Mutating a minibinder against alkaline-shock protein

The target was alkaline-shock protein: MENNNNLGQVKISNDVIVTIAGLAALEVEGVETITSLTDKLLKNNGVKIQIEDGKVTLDVVITVEYGMSIPDVSSKVQENVKNTVETMTGLEVSQVNIQVQEISFKKEREEKELAKQAKKEEAKLAKQAKKEEARQTTK

The starting binder was: SAAMNRLGILKLFIRRIAPGNEVTGTIHDDGTVTATVTLKPDGPDNDEIIDDLKIVAELFFLTYTPDPDDPNIIRLSLKREDYPKFLERLGALN

In silico complex, binder last:
């Protein structure tokens, strides 16, 4: 639906609808998220729109994090994209088609690195505790 | 309402920039809408999020206002007259 801004009628363009849909897809747990600002602002060409007879069809391409249920993530993306676009634009969304293009191991790699660092820190603290214990027992 | 729609789109966008943090909204009497980010205390990414919000404010015609008493509270305001420019920048992201 059009915004009734007094600077004339502010119409939400198809490009803005596509952006809204992409943001809604990225909110779903298990869809790969972007952490740097450059990546957050880079264009995601994974959403295409078609509007016929006042009804919106959205084709959404996503990357799913390793270990997530693809059917569950896909269903949640469909629901959130439909609800968000309908709420924010007033348009009726008749279809949200999901394509899982790839599986990301980025989060798994990051978790492995964090676990590795925690293990290093634990070993470091244990070594320090042993050294302090030896001092306390040396009279 | 038109203000609620402007706020909704602003909040959706700001939630993308500050993921995992609370974002609430205010509609002002003059038609300005404000997204308020409440950062988790001692969040490991807070400094990066703050820097990102400053950059985004400039690029998307938002006013950046840190809370004077709480460093974890940041307000991003969109004036009614800036809404068309804000939408144009959002559309350019695809």
């Amino acid at each position: 639906m059009e915004n009734n801004n007094n600077l004339g009628q502010v119409k939400i363009s198809n490009d803005v609808i596509v952006t809204i849909a992409g943001l809604a897809a990225l909110e779903v747990e298990g869809v790969e998220t972007i952490t740097s600002l450059t990546d957050k602002l880079l264009k995601n060409n994974g959403v295409k729109i078609q509007i016929e007879d006042g009804k919106v069809t959205l084709d959404v391409v996503i990357t799913v994090e390793y270990g997530m249920s693809i059917p569950d993530v896909s269903s949640k993306v469909q629901e959130n994209v439909k609800n968000t676009v309908e709420t924010m634009t007033g348009l009726e969304v008749s279809q949200v088609n999901i394509q899982v293009q790839e599986i990301s191991f980025k989060k798994e790699r990051e978790e492995k690195e964090l676990a590795k660092q925690a293990k290093k820190e634990e070993a470091k603290l244990a070594k320090q505790a042993k050294k302090e214990e030896a001092r306390q027992t040396t009279k | 309402s038109a203000a609620m729609n402007r706020l909704g789109i602003l909040k959706l966008f700001i939630r993308r920039i500050a993921p995992g943090n609370e974002v609430t909204g205010t509609i002002h009497d003059d038609g300005t809408v404000t997204a308020t980010v409440t950062l988790k205390p001692d969040g490991p990414d807070n400094d990066e999020i703050i820097d990102d919000l400053k950059i985004v404010a400039e690029l998307f015609f938002l006013t950046y206002t840190p809370d004077p008493d709480d460093p974890n509270i940041i307000r991003l305001s969109l004036k009614r007259e800036d809404y068309p420019k804000f939408l144009e920048r959002l559309g350019a992201l695809n």

The structures and binding effects described here, however plausible, were computed rather than measured.

The first mutant, I9F, enlarged a residue in the binder's first helix that rested against target Ile20 and Met88. For this variant, predicted binding deteriorated sharply. No reliable bound arrangement emerged, suggesting that this hydrophobic site had room for isoleucine but not for a rigid ring.

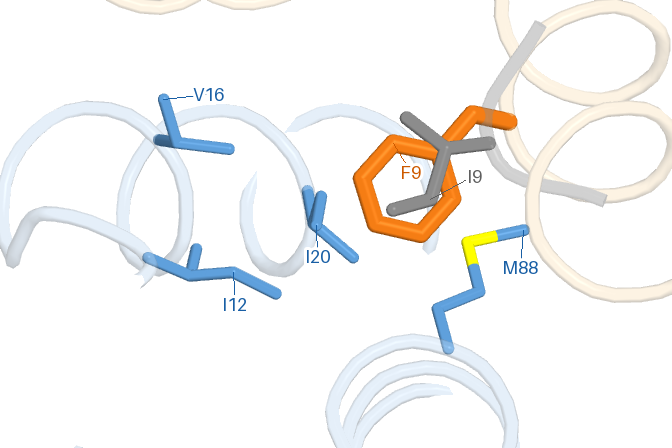
I9F is shown with the old side chain gray, the new one orange, and target Ile12, Val16, Ile20 and Met88 blue. Dashes in these pictures mark polar contacts in a single prediction; the text follows the consensus of the predictions, so the two can differ.

G8V added a side chain to the neighbouring glycine, which grazed target Met88. Once it was introduced, the design became a weaker binder in the prediction. Binder Val8 and Asn5 both met Met88, but binder Leu12 lost contact with target Ile20 and Met88, so the added bulk probably displaced better packing.

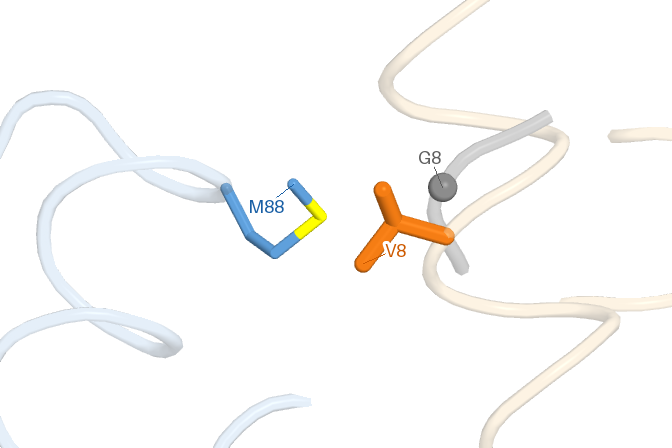
G8V is shown beside target Met88.

E48Q neutralized a second-helix glutamate that brushed target Thr35, Ser36 and Leu37. It yielded a looser predicted binder. Gln48 made no lasting contact, and binder Asn94 lost its packing against target Asp15. The negative charge may have helped even at the interface's edge.

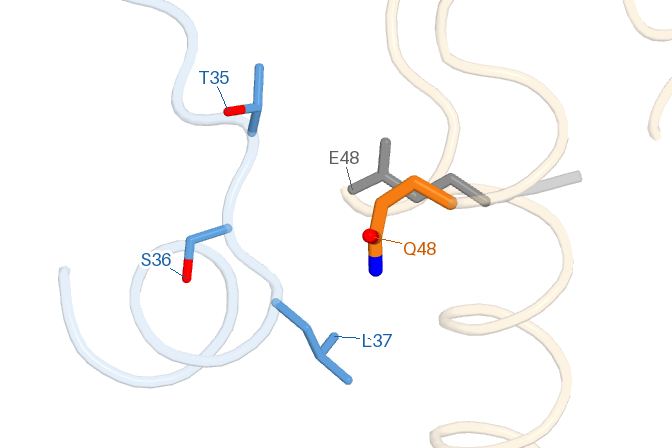
E48Q is shown with target Thr35, Ser36 and Leu37.

G91Q replaced a third-helix glycine lying close to target Asp15, Val16 and Thr19. Next to the baseline, this mutant was predicted to bind far worse. It could not be placed confidently on the target, perhaps because the helices approached too closely to admit glutamine.

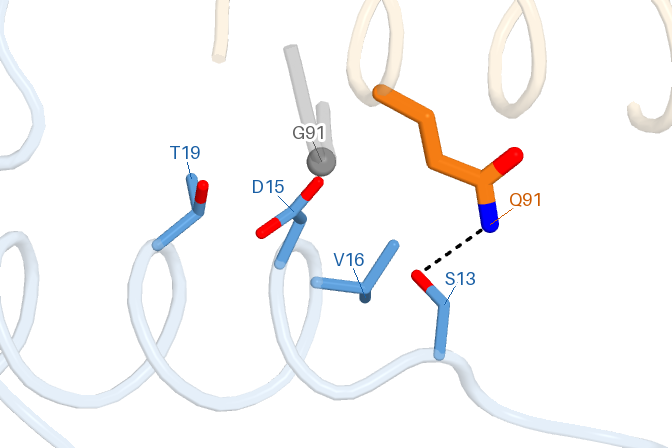
G91Q is shown with target Ser13, Asp15, Val16 and Thr19.

T65E and R80F together changed a strand residue away from the target and a third-helix arginine that skimmed target Asn5 and Leu7. The pair left predicted binding about as it was. Neither new residue held a target contact, which probably explained the tolerance, although binder Asn5 and Phe13 now reached target Met88 and Leu23, respectively. Neither mutation was kept.

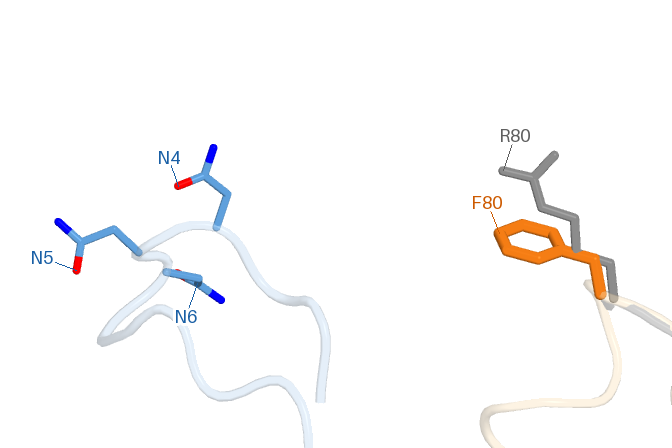
R80F is shown with target Asn4, Asn5 and Asn6.

N5R and Y83F altered a first-helix asparagine lightly touching target Thr87 and Met88, and a third-helix tyrosine resting on target Val10. With both in place, the binder was expected to bind more tightly, and this mutant became the baseline. Arg5 hydrogen-bonded to the Thr87 backbone and lay against Met88. Phe83 had no steady contact in this model, and binder Ile17 lost its packing against target Lys40. Arginine's reach offered a plausible explanation, but neither mutation was tested alone.

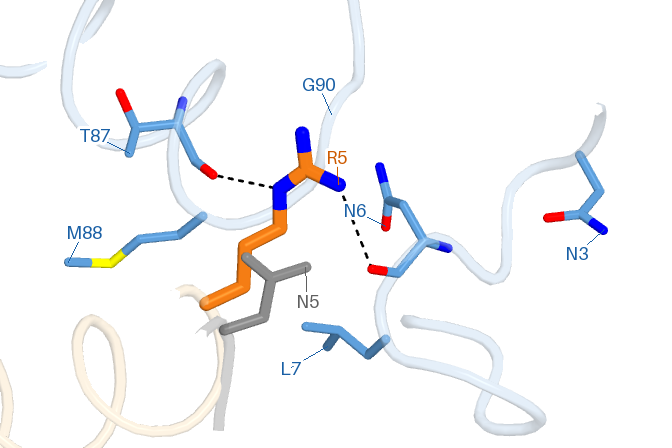
N5R is shown with target residues including Thr87 and Met88.

I49T changed a second-helix residue with no persistent target contact. For this variant, predicted binding persisted essentially unchanged. Thr49 also stayed clear of the target, presumably too distant to matter, and was not retained.

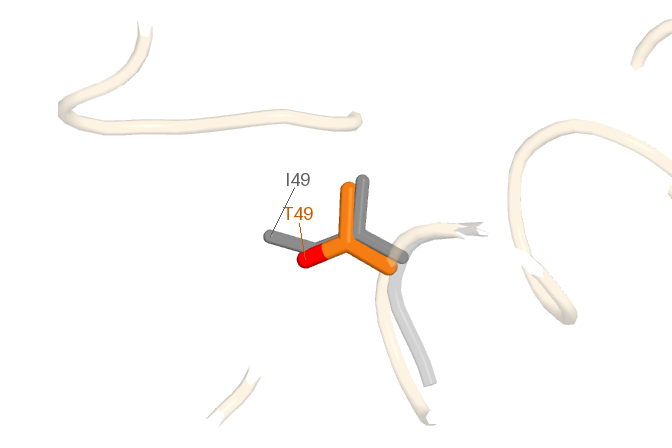
I49T is shown with no target residue near enough to draw.

E48R reversed the charge of binder Glu48, which now only grazed target Thr35. Once it was introduced, the design became a weaker predicted binder. Arg48 nevertheless packed against Thr35 and hydrogen-bonded to its backbone. Together with E48Q, this suggested that the negative charge was worth more than an added contact.

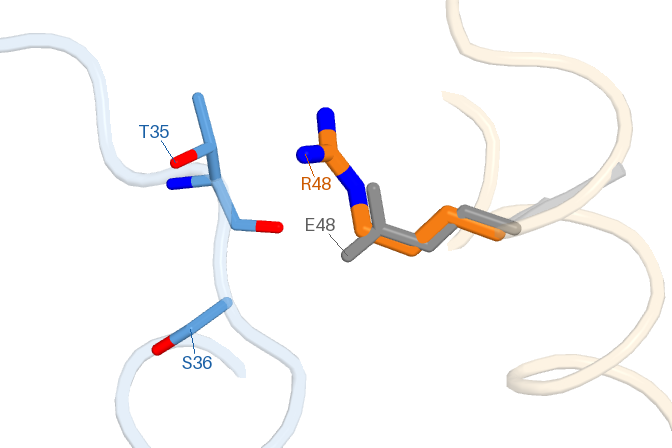
E48R is shown with target Thr35 and Ser36.

R6V and N94T replaced a first-helix arginine without steady target contact and the terminal asparagine, which lay against target Asp15 and Val18. They yielded a far looser binder in the prediction. Val6 stayed off the target, Thr94 exchanged Asp15 for target Thr19, and binder Phe13 gained target Leu23. These modest shifts did not readily explain so large a loss, and either mutation could have caused it.

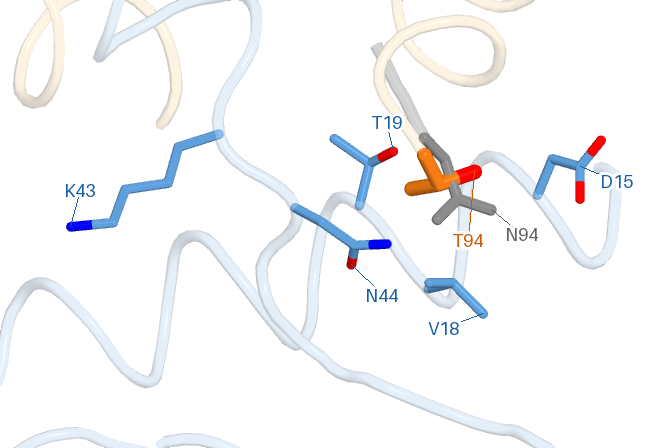
N94T is shown with target residues including Asp15, Val18 and Thr19.

F13L and R16E both changed the first helix. Phe13 had contacted target Leu41, while Arg16 lay across target Leu23, Leu26 and Lys40 and hydrogen-bonded to the backbone of target Ile34. Next to the baseline, the mutant was predicted to bind worse. Leu13 merely brushed Leu23. Glu16 kept the packing partners and bonded through its backbone to Lys40, but lost the Ile34 bond. Either loss, or an acid placed beside leucines, might have been responsible.

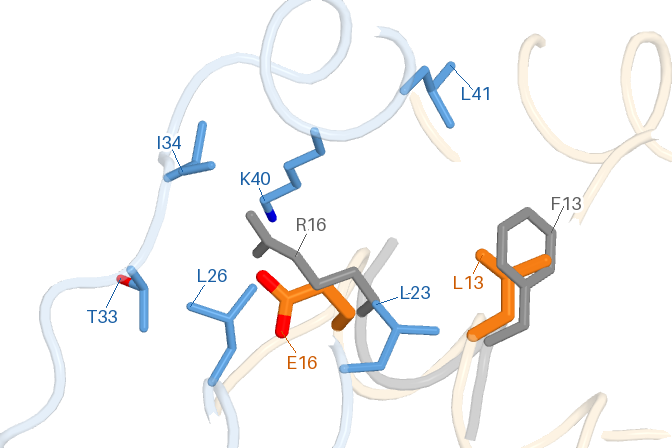
R16E and F13L are shown with target residues including Leu23, Leu26, Lys40 and Leu41.

G91Q was then tried on the current baseline, where Gly91 still skimmed target Asp15, Val16 and Thr19. It greatly weakened predicted binding. Again no dependable complex emerged, supporting the inference that space here was tight.

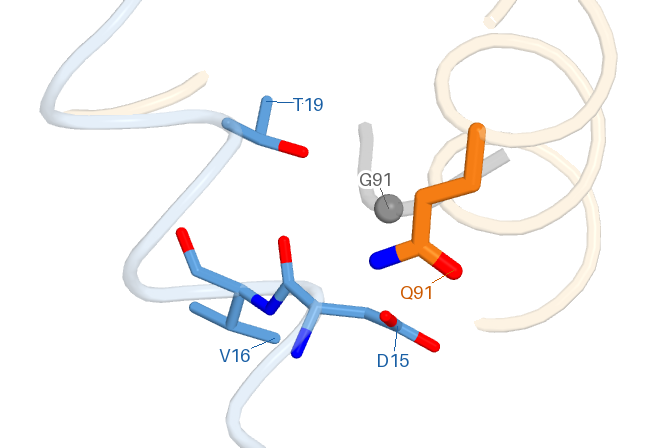
G91Q is shown with target Asp15, Val16 and Thr19.

P84Y and N94H changed a third-helix proline without steady target contact and the asparagine beside target Asp15 and Val18. With both in place, the binder was expected to bind more loosely. Tyr84 reached target Val10, while His94 kept Val18, gave up Asp15 and hydrogen-bonded to target Thr19. Losing Asp15 echoed the N94T mutant, but removing the proline could also have mattered.

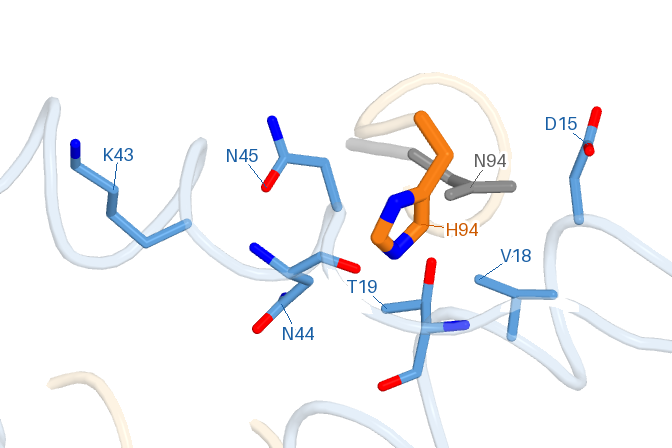
N94H is shown with target residues including Asp15, Val18 and Thr19.

R16Y replaced the arginine spanning target Leu23, Leu26 and Lys40 and bonded to the target's Ile34 backbone. For this variant, predicted binding improved greatly, making it the baseline. Tyr16 gave up Ile34 but kept the packing partners, and it hydrogen-bonded to Lys40 both through its own backbone and to that residue's backbone. An aromatic ring probably covered the leucines better than a charged side chain did.

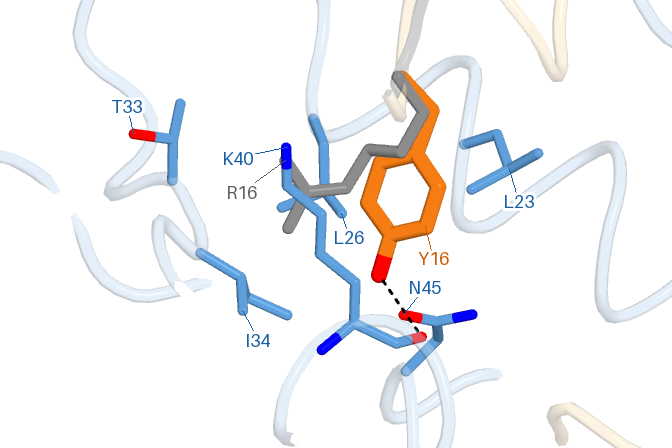
R16Y is shown with target residues including Leu23, Leu26, Ile34 and Lys40.

V56F enlarged a second-helix valine in light contact with target Leu37. Once it was introduced, the design became a much weaker predicted binder. Phe56 still only grazed Leu37. Binder Phe13 and Ile17 gained packing against target Leu23 and Leu37, respectively, but binder Tyr16 and Ile17 lost hydrogen bonding to target Lys40. The ring may have pushed the first helix out of position.

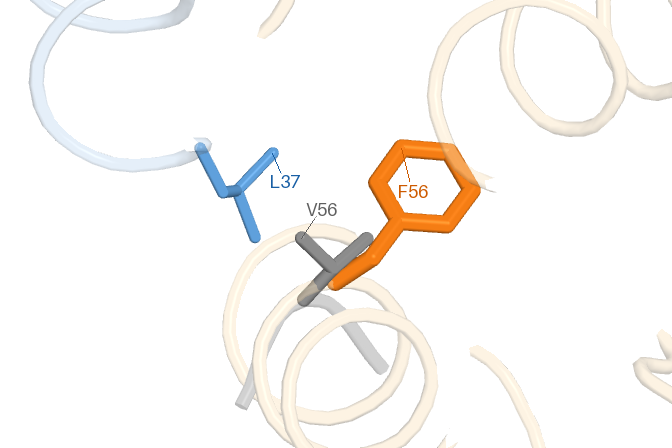
V56F is shown beside target Leu37.

Y16F and L90M removed the tyrosine hydroxyl near target Lys40 and replaced a third-helix leucine resting on target Thr19. They yielded a binder predicted to be roughly equivalent to the baseline and were not kept. Phe16 retained the packing and its own backbone's bond, losing the bond to the Lys40 backbone. Met90 kept only its backbone bond to Thr19, and binder Asn94 switched a hydrogen bond from target Asp15 to Thr19. Unless the mutations offset each other, the ring seemed more important than its hydroxyl.

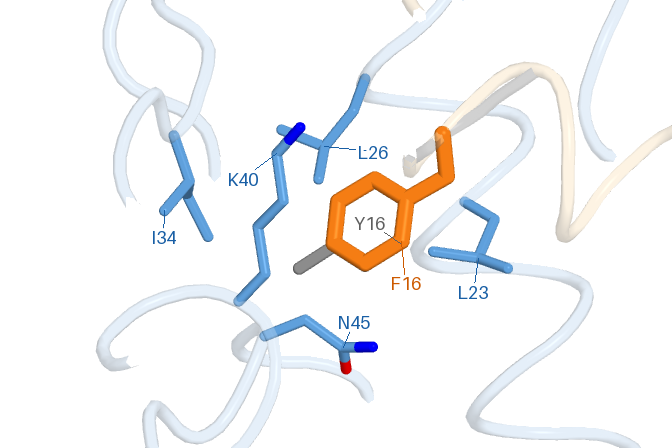
Y16F is shown with target residues including Leu23, Leu26 and Lys40.

L12N made a polar residue of the first-helix leucine nestled among target Ile20, Leu23, Glu27 and Met88. Next to the baseline, this mutant was predicted to bind far worse. No convincing binding mode remained, probably because a short amide could not fill this largely hydrophobic site and was costly to bury.

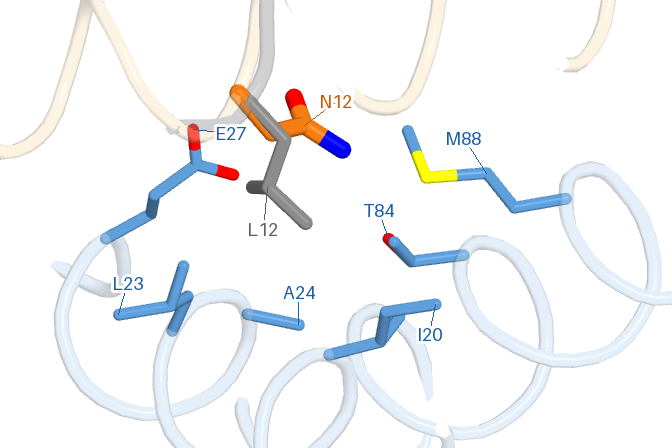
L12N is overlaid on the earlier design's pose, with target residues including Ile20, Leu23, Glu27 and Met88.

R15H and G91H replaced the first-helix arginine salt-bridged to target Glu27 and the glycine facing target Asp15, Val16 and Thr19. The pair severely weakened predicted binding, leaving the binder's placement uncertain. Crowding at position 91 would agree with G91Q, although losing the salt bridge may have contributed.

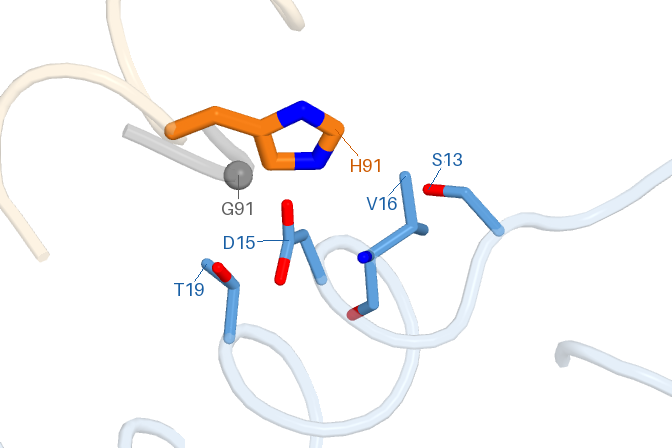
G91H is shown with target Ser13, Asp15, Val16 and Thr19.

R5V and F13I changed the arginine engaging target Thr87 and Met88 and a phenylalanine now just touching target Leu23. With both in place, the binder was expected to bind much more loosely. Val5 kept Met88 but lost the Thr87 bond, and Ile13 still grazed Leu23. Binder Ile17 lost its bond to target Lys40, and binder Phe60 left target Leu41. The missing bond could have mattered, as could placing beta-branched residues in a helix.

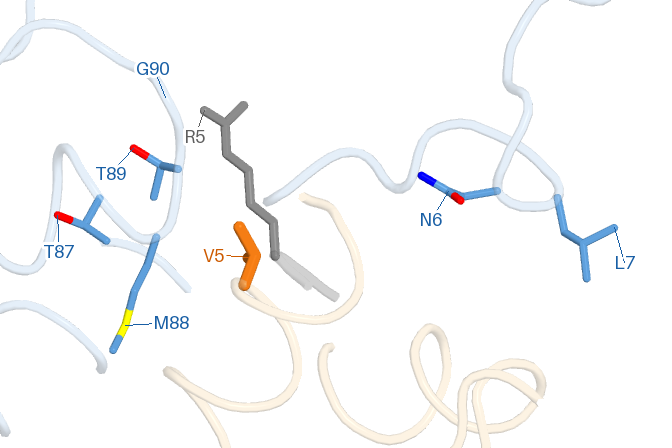
R5V is shown with target residues including Thr87 and Met88.

The best design, predicted to bind far better than the start, carried N5R, R16Y and Y83F: SAAMRRLGILKLFIRYIAPGNEVTGTIHDDGTVTATVTLKPDGPDNDEIIDDLKIVAELFFLTYTPDPDDPNIIRLSLKREDFPKFLERLGALN

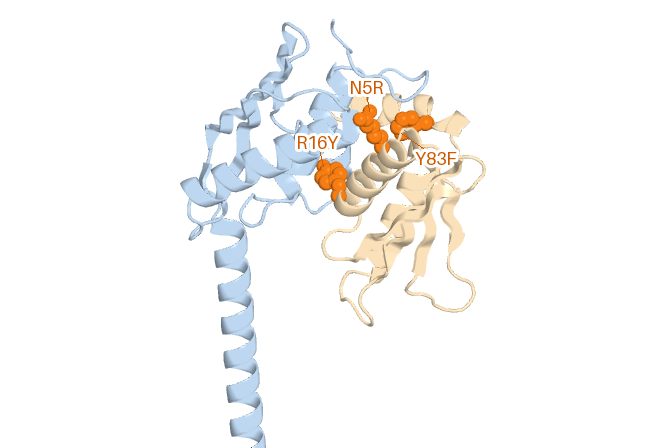
The final complex is shown with the target pale blue, the binder pale orange and the mutated side chains as orange spheres.

The predictions favored a hydrophobic centre on the binder's first helix: aliphatic Ile9 and Leu12 against target Ile20 and Met88, and an aromatic residue at position 16 over target Leu23, Leu26 and Lys40. Polar contacts flanked it, with binder Arg5 reaching the target's Thr87 backbone and binder Arg15 pairing with target Glu27. In the final model, binder Asp52 and Ile55 also met target Leu37, binder Phe60 met target Leu41, and binder Phe83, Leu87, Leu90 and Leu93 lay along target Leu7, Val10, Val16 and Thr19, though none was tested alone.

The predictions also favored keeping glycine at binder position 91, glutamate at 48 and, less certainly, asparagine at 94. They disfavored added bulk at 8, 9, 56 and 91, and a small polar residue at 12. New contacts alone were a poor guide, especially when they came at the cost of existing ones.